Refining a nanobody against a Vibrio GreA/GreB domain protein

The target is a transcription elongation factor GreA/GreB C-terminal domain-containing protein from Vibrio.

Target sequence: MIVDMNKSQLKEEIVSMLQQQHNITLDAVNQAVASATDKETIPEHKYDTLALEAAYLAHGQAMRVTESEERIRQFLALDLPQNPDQVTLGCLVALRDENASLHWFFVSPVSGGLKVNWQGLSIILVTFQSPLGKALRGKELGDDVEYLVGNETKYYQVETIF

Starting nanobody, numbered sequentially along the chain: QVKLEESGGGSVQAGGSLRLSCAASGHISSIQSAGWFRQVPGKEREGVARILIYDGRTWYADSVRDRFTISQDNAKNTVYLQMNSLKLEDTAIYYCTLRQRTPNGSEPGDRVWGQGTQVTVSS

Modelled complex:
């Protein structure tokens, strides 16, 4: 089936997007480090507070870089099921809503909510920890899917699983 | 309650054919899908073939594609698995299964299972 080759290309596109987000995080770290290491010798210890706050911010941004790297590593390690019979990690799933419109989701270990435009499809990453992901876990072709968004129940039917 | 009765299993030489049948009886309101799983002792049950009753779409495991054909006879509430070009690795207990459609959707646990029928392929 052609979808198998295309899922590898989709994975590459998602990796590219994660790398782009990582680069944005790296830029933020570089700015925070520059602020923390700026040569501002202030004799009053209250002005040392600004340097400490900048160092704390730089530390927080460095942790975000590490988290971004881990997300990329987890995603790269993802095995893409070739012929899935149920919704598991690495599946590309089409859900049909009550208006017969199709919604495309990629089941990912990380980065839920990320939107990818690929081959004319608008695909949203979903994790099994999200309300929709919990409702999707283990679903089979033709199954109904229900979950709450606020006070409203959303309803889909599984149209296809790649 | 719905009850599934499997038949058609047995022993066959490699390259041969068998046809499994699965007849559903009892209180049947709506069948969403039906299919076959198989299990080799000591291993997890694996999907073999599935058919969506309302639109006829099928799914096959890669290991059986082009050799096995699932089909239905809705008048008899029966699903068939035609197994051709059988191989030694097809030896397993084959389980019929079905999912009923409910007004609120289907859950993974809404599946009904048959008792299993042994298929043995020898050289």
């Amino acid at each position: 089936m052609i979808v198998d080759m295309n899922k590898s290309q989709l994975k590459e596109e998602i990796v590219s997007m994660l790398q782009q987000q990582h680069n944005i995080t790296l830029d933020a770290v570089n700015q925070a480090v520059a602020s923390a290491t700026d040569k501002e010798t202030i004799p009053e210890h209250k002005y040392d507070t600004l340097a400490l706050e900048a160092a704390y911010l730089a530390h927080g941004q460095a942790m975000r870089v590490t988290e971004s790297e881990e997300r990329i590593r987890q995603f790269l390690a993802l095995d893409l099921p070739q012929n899935p019979d149920q919704v598991t990690l690495g599946c590309l799933v089409a859900l049909r809503d009550e208006n017969a419109s199709l919604h495309w989701f990629f089941v990912s270990p990380v980065s839920g909510g990320l939107k990818v435009n690929w081959q004319g499809l608008s695909i949203i990453l979903v994790t099994f920890q999200s309300p929709l992901g919990k409702a999707l876990r283990g679903k089979e072709l033709g199954d109904d899917v229900e979950y709450l968004v606020g006070n409203e129940t959303k309803y889909y039917q599984v149209e296809t699983i790649f | 309650q719905v009850k599934l009765e499997e038949s058609g299993g047995g022993s066959v030489q490699a390259g041969g054919s068998l046809r499994l049948s699965c007849a559903a009886s009892g209180h049947i309101s709506s069948i969403q899908s039906a299919g076959w799983f198989r299990q080799v002792p000591g291993k997890e049950r694996e999907g073999v073939a599935r058919i969506l009753i309302y639109d006829g779409r099928t799914w096959y495991a890669d290991s059986v594609r082009d050799r096995f054909t699932i089909s239905q006879d809705n008048a008899k509430n029966t699903v068939y698995l035609q197994m051709n070009s059988l191989k030694l690795e097809d030896t397993a207990i084959y389980y019929c299964t079905l999912r009923q459609r409910t007004p609120n959707g289907s859950e993974p646990g809404d599946r009904v299972w048959g008792q299993g029928t042994q298929v043995t392929v020898s050289s």

Every structure and binding outcome here is computed, and none has been measured.

Variant 1. R101Y/P108E changes CDR3 of the starting nanobody, our first parent. Binder Arg101 forms a salt bridge with target Asp144, while Pro108 only grazes target Arg137 and Gly138. The pair is predicted to impair binding severely. No reliable pose emerges, but removing a positive charge and adding a negative one plausibly suits this acidic surface poorly. The parent stays.

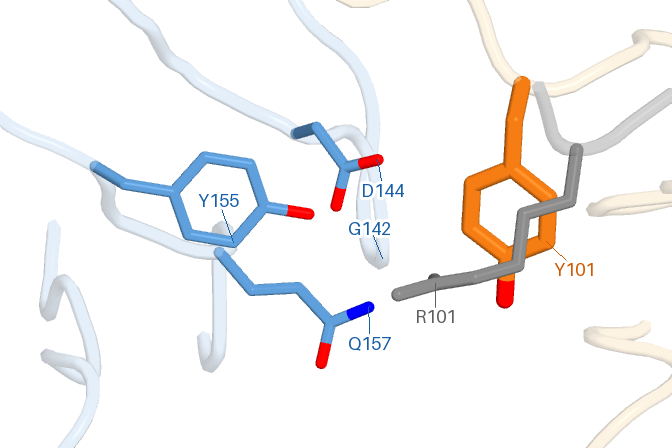
R101Y is shown with the old side chain in gray, the new one in orange, and target Gly142, Asp144, Tyr155 and Gln157 in blue. In every panel, a dashed line is a polar contact in that particular model; the discussion ignores those that don't recur across predictions.

Variant 2. L52W/R99Y puts aromatic rings in CDR2 and CDR3. Binder Leu52 rests against target Leu141, and Arg99 pairs with the charges of target Glu140 and Asp143. It would seem that these swaps leave predicted affinity far lower, and they are dropped. The variant cannot be placed with confidence. Lost charge pairing and crowding by tryptophan are both possible causes.

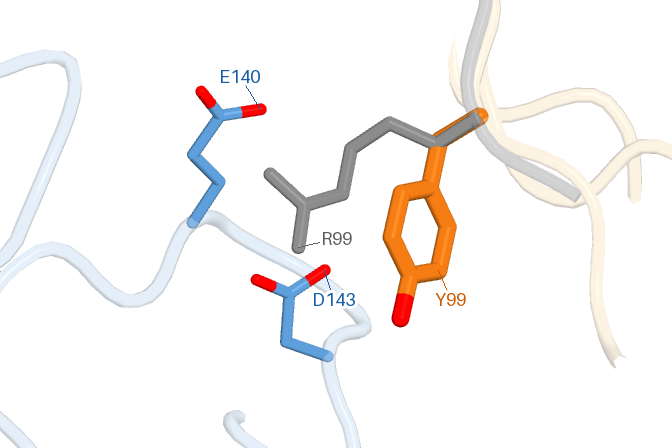
R99Y is overlaid on the parent's pose beside target Glu140 and Asp143.

Variant 3. R50P/R99Y replaces two binder arginines that form salt bridges with target Glu140. Arg50, in CDR2, also hydrogen-bonds to the backbone of target Asp85. After these swaps, the binder is expected to hold on far more loosely than the parent, which stays. No dependable complex results. Neither new residue is charged, and proline may also distort the binder's backbone.

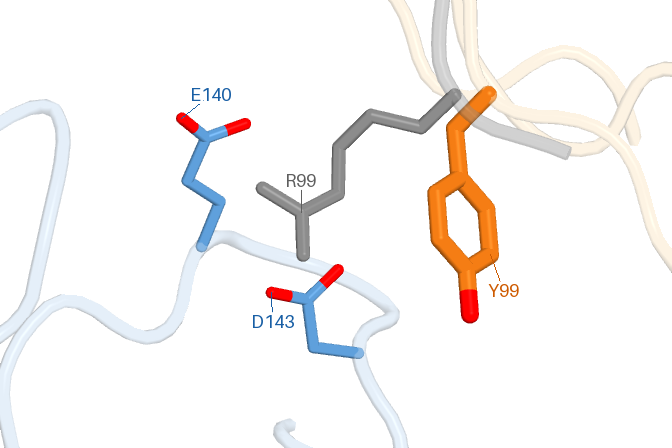
R99Y appears near target Glu140 and Asp143, using the parent's pose.

Variant 4. R50Y/W59Q alters CDR2. Binder Arg50 reaches target Asp85 and Glu140, while Trp59 lies against target Asn83 and Asp85 and hydrogen-bonds to Asn83 and the Pro84 backbone. By prediction, the pair probably weakens binding greatly, so it is discarded. Its contacts are uncertain, though giving up both a salt bridge and tryptophan's broad ring could account for the loss.

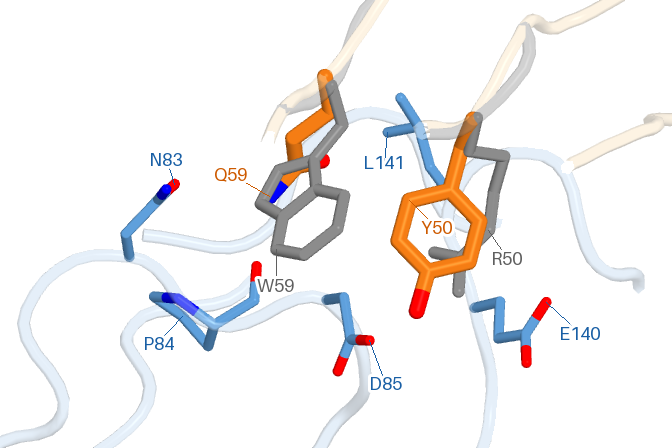
R50Y/W59Q is laid onto the parent's pose with target Asn83, Pro84, Asp85, Glu140 and Leu141.

Variant 5. L52K/S106G changes the binder leucine beside target Leu141 and a CDR3 serine whose backbone hydrogen-bonds to target Lys139. Computed affinity would seem to end up much lower, and the parent is kept. There is no trustworthy pose to inspect. Lysine may sit badly against a nonpolar partner, and glycine may make the loop floppier.

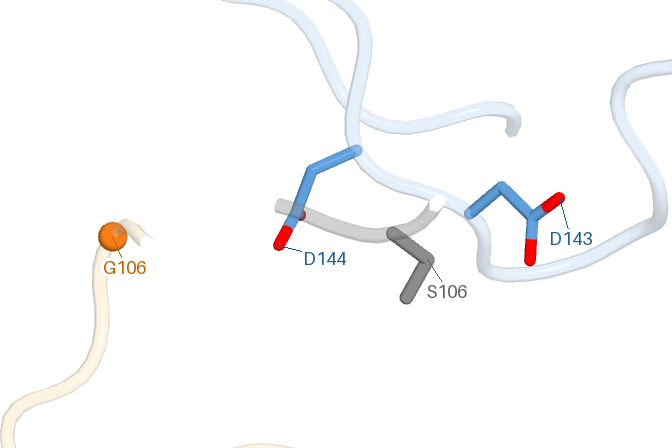
S106G is superimposed on the parent's pose with target Asp143 and Asp144.

Variant 6. R50K/W59F makes conservative swaps at binder Arg50, which pairs with target Glu140, and Trp59, which spans target Asn83 to Asp85. Afterward, the modelled binder grips more loosely than the parent, so the pair is set aside. Charge and aromatic character survive, yet the pose is uncertain. Lysine's shorter reach or phenylalanine's lack of a ring NH could matter, and this variant cannot tell them apart.

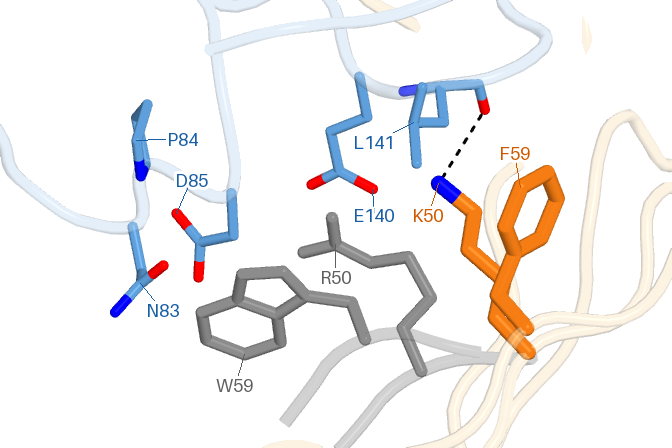
R50K/W59F is shown with target Asn83, Pro84, Asp85, Glu140 and Leu141.

Variant 7. Q32V/N104Y changes binder Gln32 in CDR1, which hydrogen-bonds to target Asp143, and Asn104 in CDR3, which brushes target Glu146. The pair is predicted to improve binding. Val32 now nestles against target Gly142, while Tyr104 still only brushes Glu146. Elsewhere, binder Arg101 settles against target Asp144, and Ser106 loses its backbone bond to target Lys139. Glycine leaves the backbone exposed, which may suit a compact nonpolar neighbor like valine, although neither swap is tested alone. This variant becomes the parent.

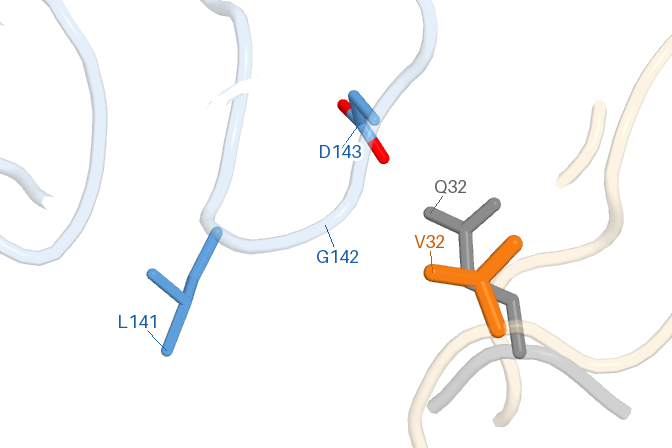
Q32V is shown beside target Leu141, Gly142 and Asp143.

Variant 8. R50K/L52V shortens two CDR2 side chains. In the new parent, Arg50 forms salt bridges with target Asp85 and Glu140 and bonds to the Asp85 backbone, while Leu52 touches target Leu141. It would seem that the swaps leave predicted affinity higher. Lys50 keeps both salt bridges without the backbone bond, and Val52 meets target Gly142 as well as Leu141. Binder Tyr54 gains a hydrogen bond to target Gln157, Arg57 gains one to the backbone of target Val158, and Trp59 presses against target Pro84. Smaller side chains may let the whole loop seat better. Since Lys50 is tolerated here, suspicion in variant 6 shifts toward W59F, though the surrounding sequence differs. Both swaps are carried forward.

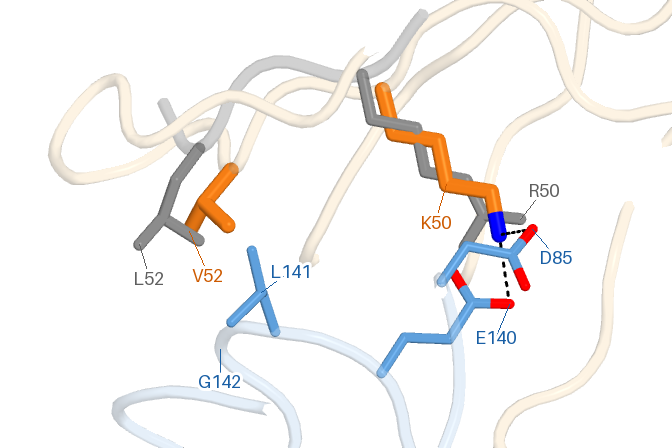
R50K/L52V is shown among target Asp85, Glu140, Leu141 and Gly142.

Variant 9. S33K/R101I moves a positive charge from CDR3 to CDR1. Binder Ser33 scarcely reaches target Glu140, whereas Arg101 lies against target Asp144 in a salt bridge. After the swaps, the binder is expected to hold on much more loosely than the parent, which remains. Lys33 pairs with target Glu140 and Asp143 and bonds to the Leu141 backbone, but Ile101 finds no lasting partner. Packing is also lost between binder Val32 and target Gly142, and between binder Arg99 and target Glu140. Extra charge on acids that already have partners may not repay abandoning Asp144.

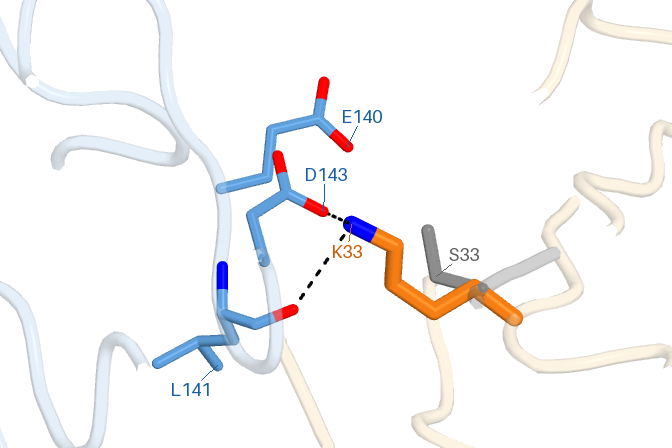
S33K is shown with target Glu140, Leu141 and Asp143.

Variant 10. Y104I/S106N changes two CDR3 residues that only skim target Glu146 and Lys139, respectively. The pair probably makes no real difference to predicted binding. Ile104 has no persistent contact, and Asn106 lightly touches target Ala135, Lys139 and Glu146. These side chains appear to contribute little, and the parent is retained.

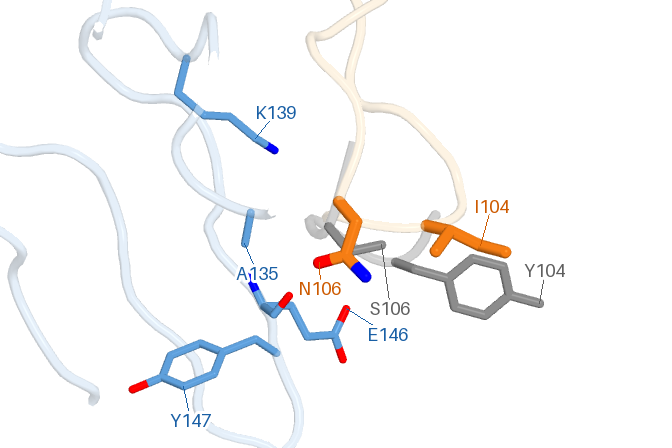
Y104I/S106N is shown near target Ala135, Lys139, Glu146 and Tyr147.

Variant 11. R99S/G105I also lies in CDR3. Binder Arg99 bridges target Glu140 and Asp143 and bonds to the Gly138 backbone, while Gly105 grazes target Lys139 and Asp144. The swaps would seem to leave computed affinity far lower, and they are dropped. No convincing pose is found. Serine lacks arginine's reach and charge, a likely cost, but isoleucine could also strain the loop.

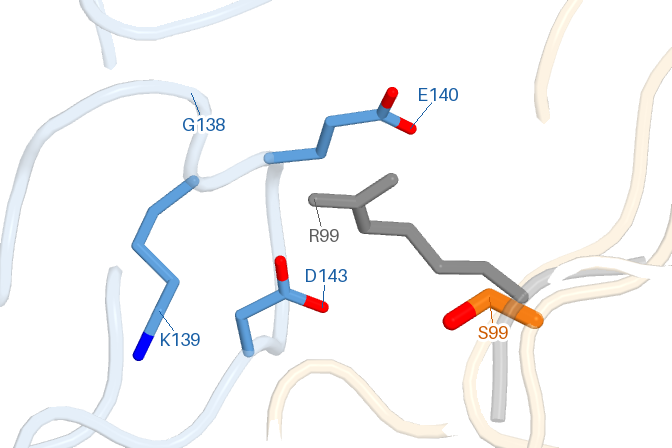
R99S is overlaid on the parent's pose with target Gly138, Lys139, Glu140 and Asp143.

Variant 12. W59H/G105L replaces the binder tryptophan covering target Asn83, Pro84 and Asp85, along with the glycine near target Lys139 and Asp144. With these swaps, the modelled binder holds on more loosely than the parent, which stays. His59 keeps hydrogen bonds to target Asn83 and the Pro84 backbone, but packs only against Asp85. Leu105 gains contact with target Glu146. Binder Lys50 trades its salt bridge to target Asp85 for a backbone bond and loses its packing there and at Glu140. The smaller ring may cover this patch too thinly, though G105L could share the blame.

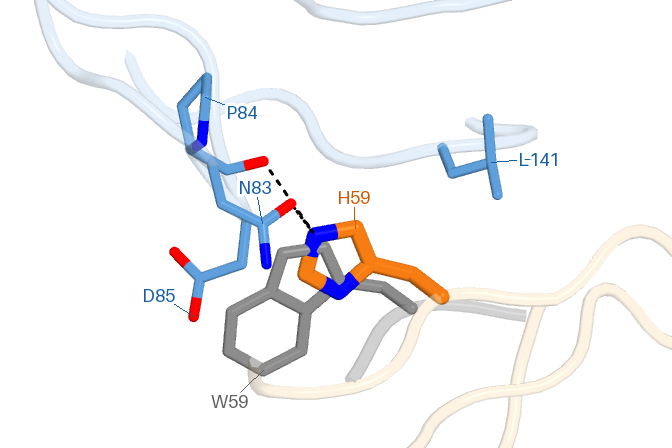
W59H is shown with target Asn83, Pro84, Asp85 and Leu141.

Variant 13. R57V/P108Q changes binder Arg57 in CDR2, which forms a salt bridge with target Glu159 and bonds to the backbones of Val158 and Glu159. Binder Pro108 has no stable contact in this parent. The pair is predicted to impair binding and is not kept. Val57 merely brushes target Leu141, as Gln108 does target Arg137. Binder Lys50 gains a bond to the backbone of target Asp85, apparently too little to replace the arginine's hold.

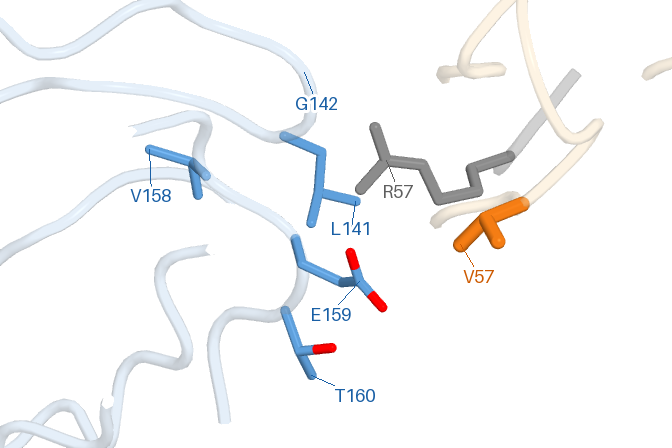
R57V is shown with target Leu141, Gly142, Val158, Glu159 and Thr160.

Variant 14. R99Y/Y104N replaces the binder arginine that engages target Gly138, Glu140 and Asp143, and restores asparagine where Tyr104 skims target Glu146. It would seem that predicted affinity falls steeply, so the parent stands. The contacts cannot be modelled reliably. Position 104 tolerates change in variant 10, whereas every variant lacking Arg99 fares very poorly, making the lost arginine the likelier cause.

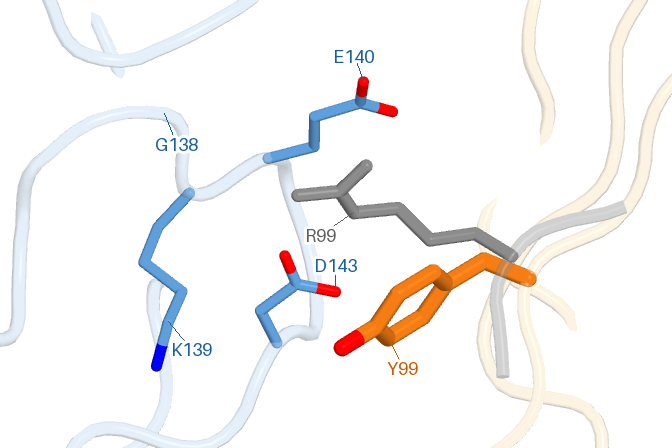
R99Y is laid onto the parent's pose beside target Gly138, Lys139, Glu140 and Asp143.

Variant 15. Y54S/W59F shrinks two CDR2 aromatics: Tyr54, which hydrogen-bonds to target Gln157, and Trp59, which covers target Asn83 to Asp85. After these swaps, the binder is expected to hold on far more loosely than the parent, and neither is kept. The pose is unresolved. Serine may be too short to reach Gln157, and phenylalanine cannot donate tryptophan's side-chain hydrogen bond.

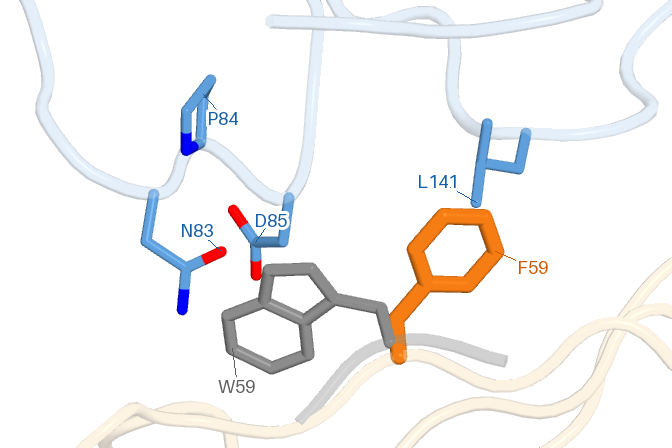
W59F is superimposed on the parent's pose with target Asn83, Pro84, Asp85 and Leu141.

The best design overall is variant 8, which carries Q32V/R50K/L52V/N104Y and is predicted to bind far better than the start, with a confidently modelled interface.

Final sequence: QVKLEESGGGSVQAGGSLRLSCAASGHISSIVSAGWFRQVPGKEREGVAKIVIYDGRTWYADSVRDRFTISQDNAKNTVYLQMNSLKLEDTAIYYCTLRQRTPYGSEPGDRVWGQGTQVTVSS

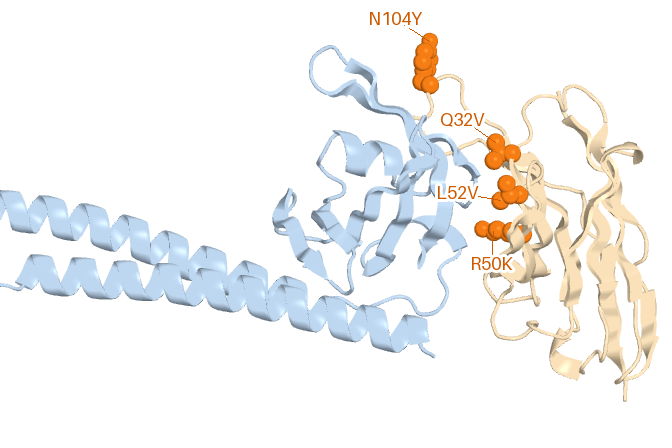
The final complex shows the target in pale blue and the binder in pale orange, with the Q32V/R50K/L52V/N104Y side chains as orange spheres.

The predictions favor positive side chains spread across this target's acidic face. Binder Lys50 pairs with target Asp85 and Glu140, Arg57 with target Glu159, Arg99 with target Glu140 and Asp143, and Arg101 with target Asp144. They also favor tryptophan at binder position 59, offering both a broad ring and a hydrogen-bond donor to target Asn83 through Asp85. Compact nonpolar residues at binder positions 32 and 52 suit the patch at target Leu141 and Gly142, and tyrosine at 54 reaches target Gln157. Binder Tyr60 and Asp62 bond to target Asn83, and Arg111 pairs with target Glu140, though these positions are never varied.

Binder positions 104 and 106 appear more forgiving. The predictions argue against neutralizing the interface's positive residues, shrinking Trp59, or putting a bulky or charged residue at position 52. Because every variant carries two swaps, these preferences for single positions remain inferences.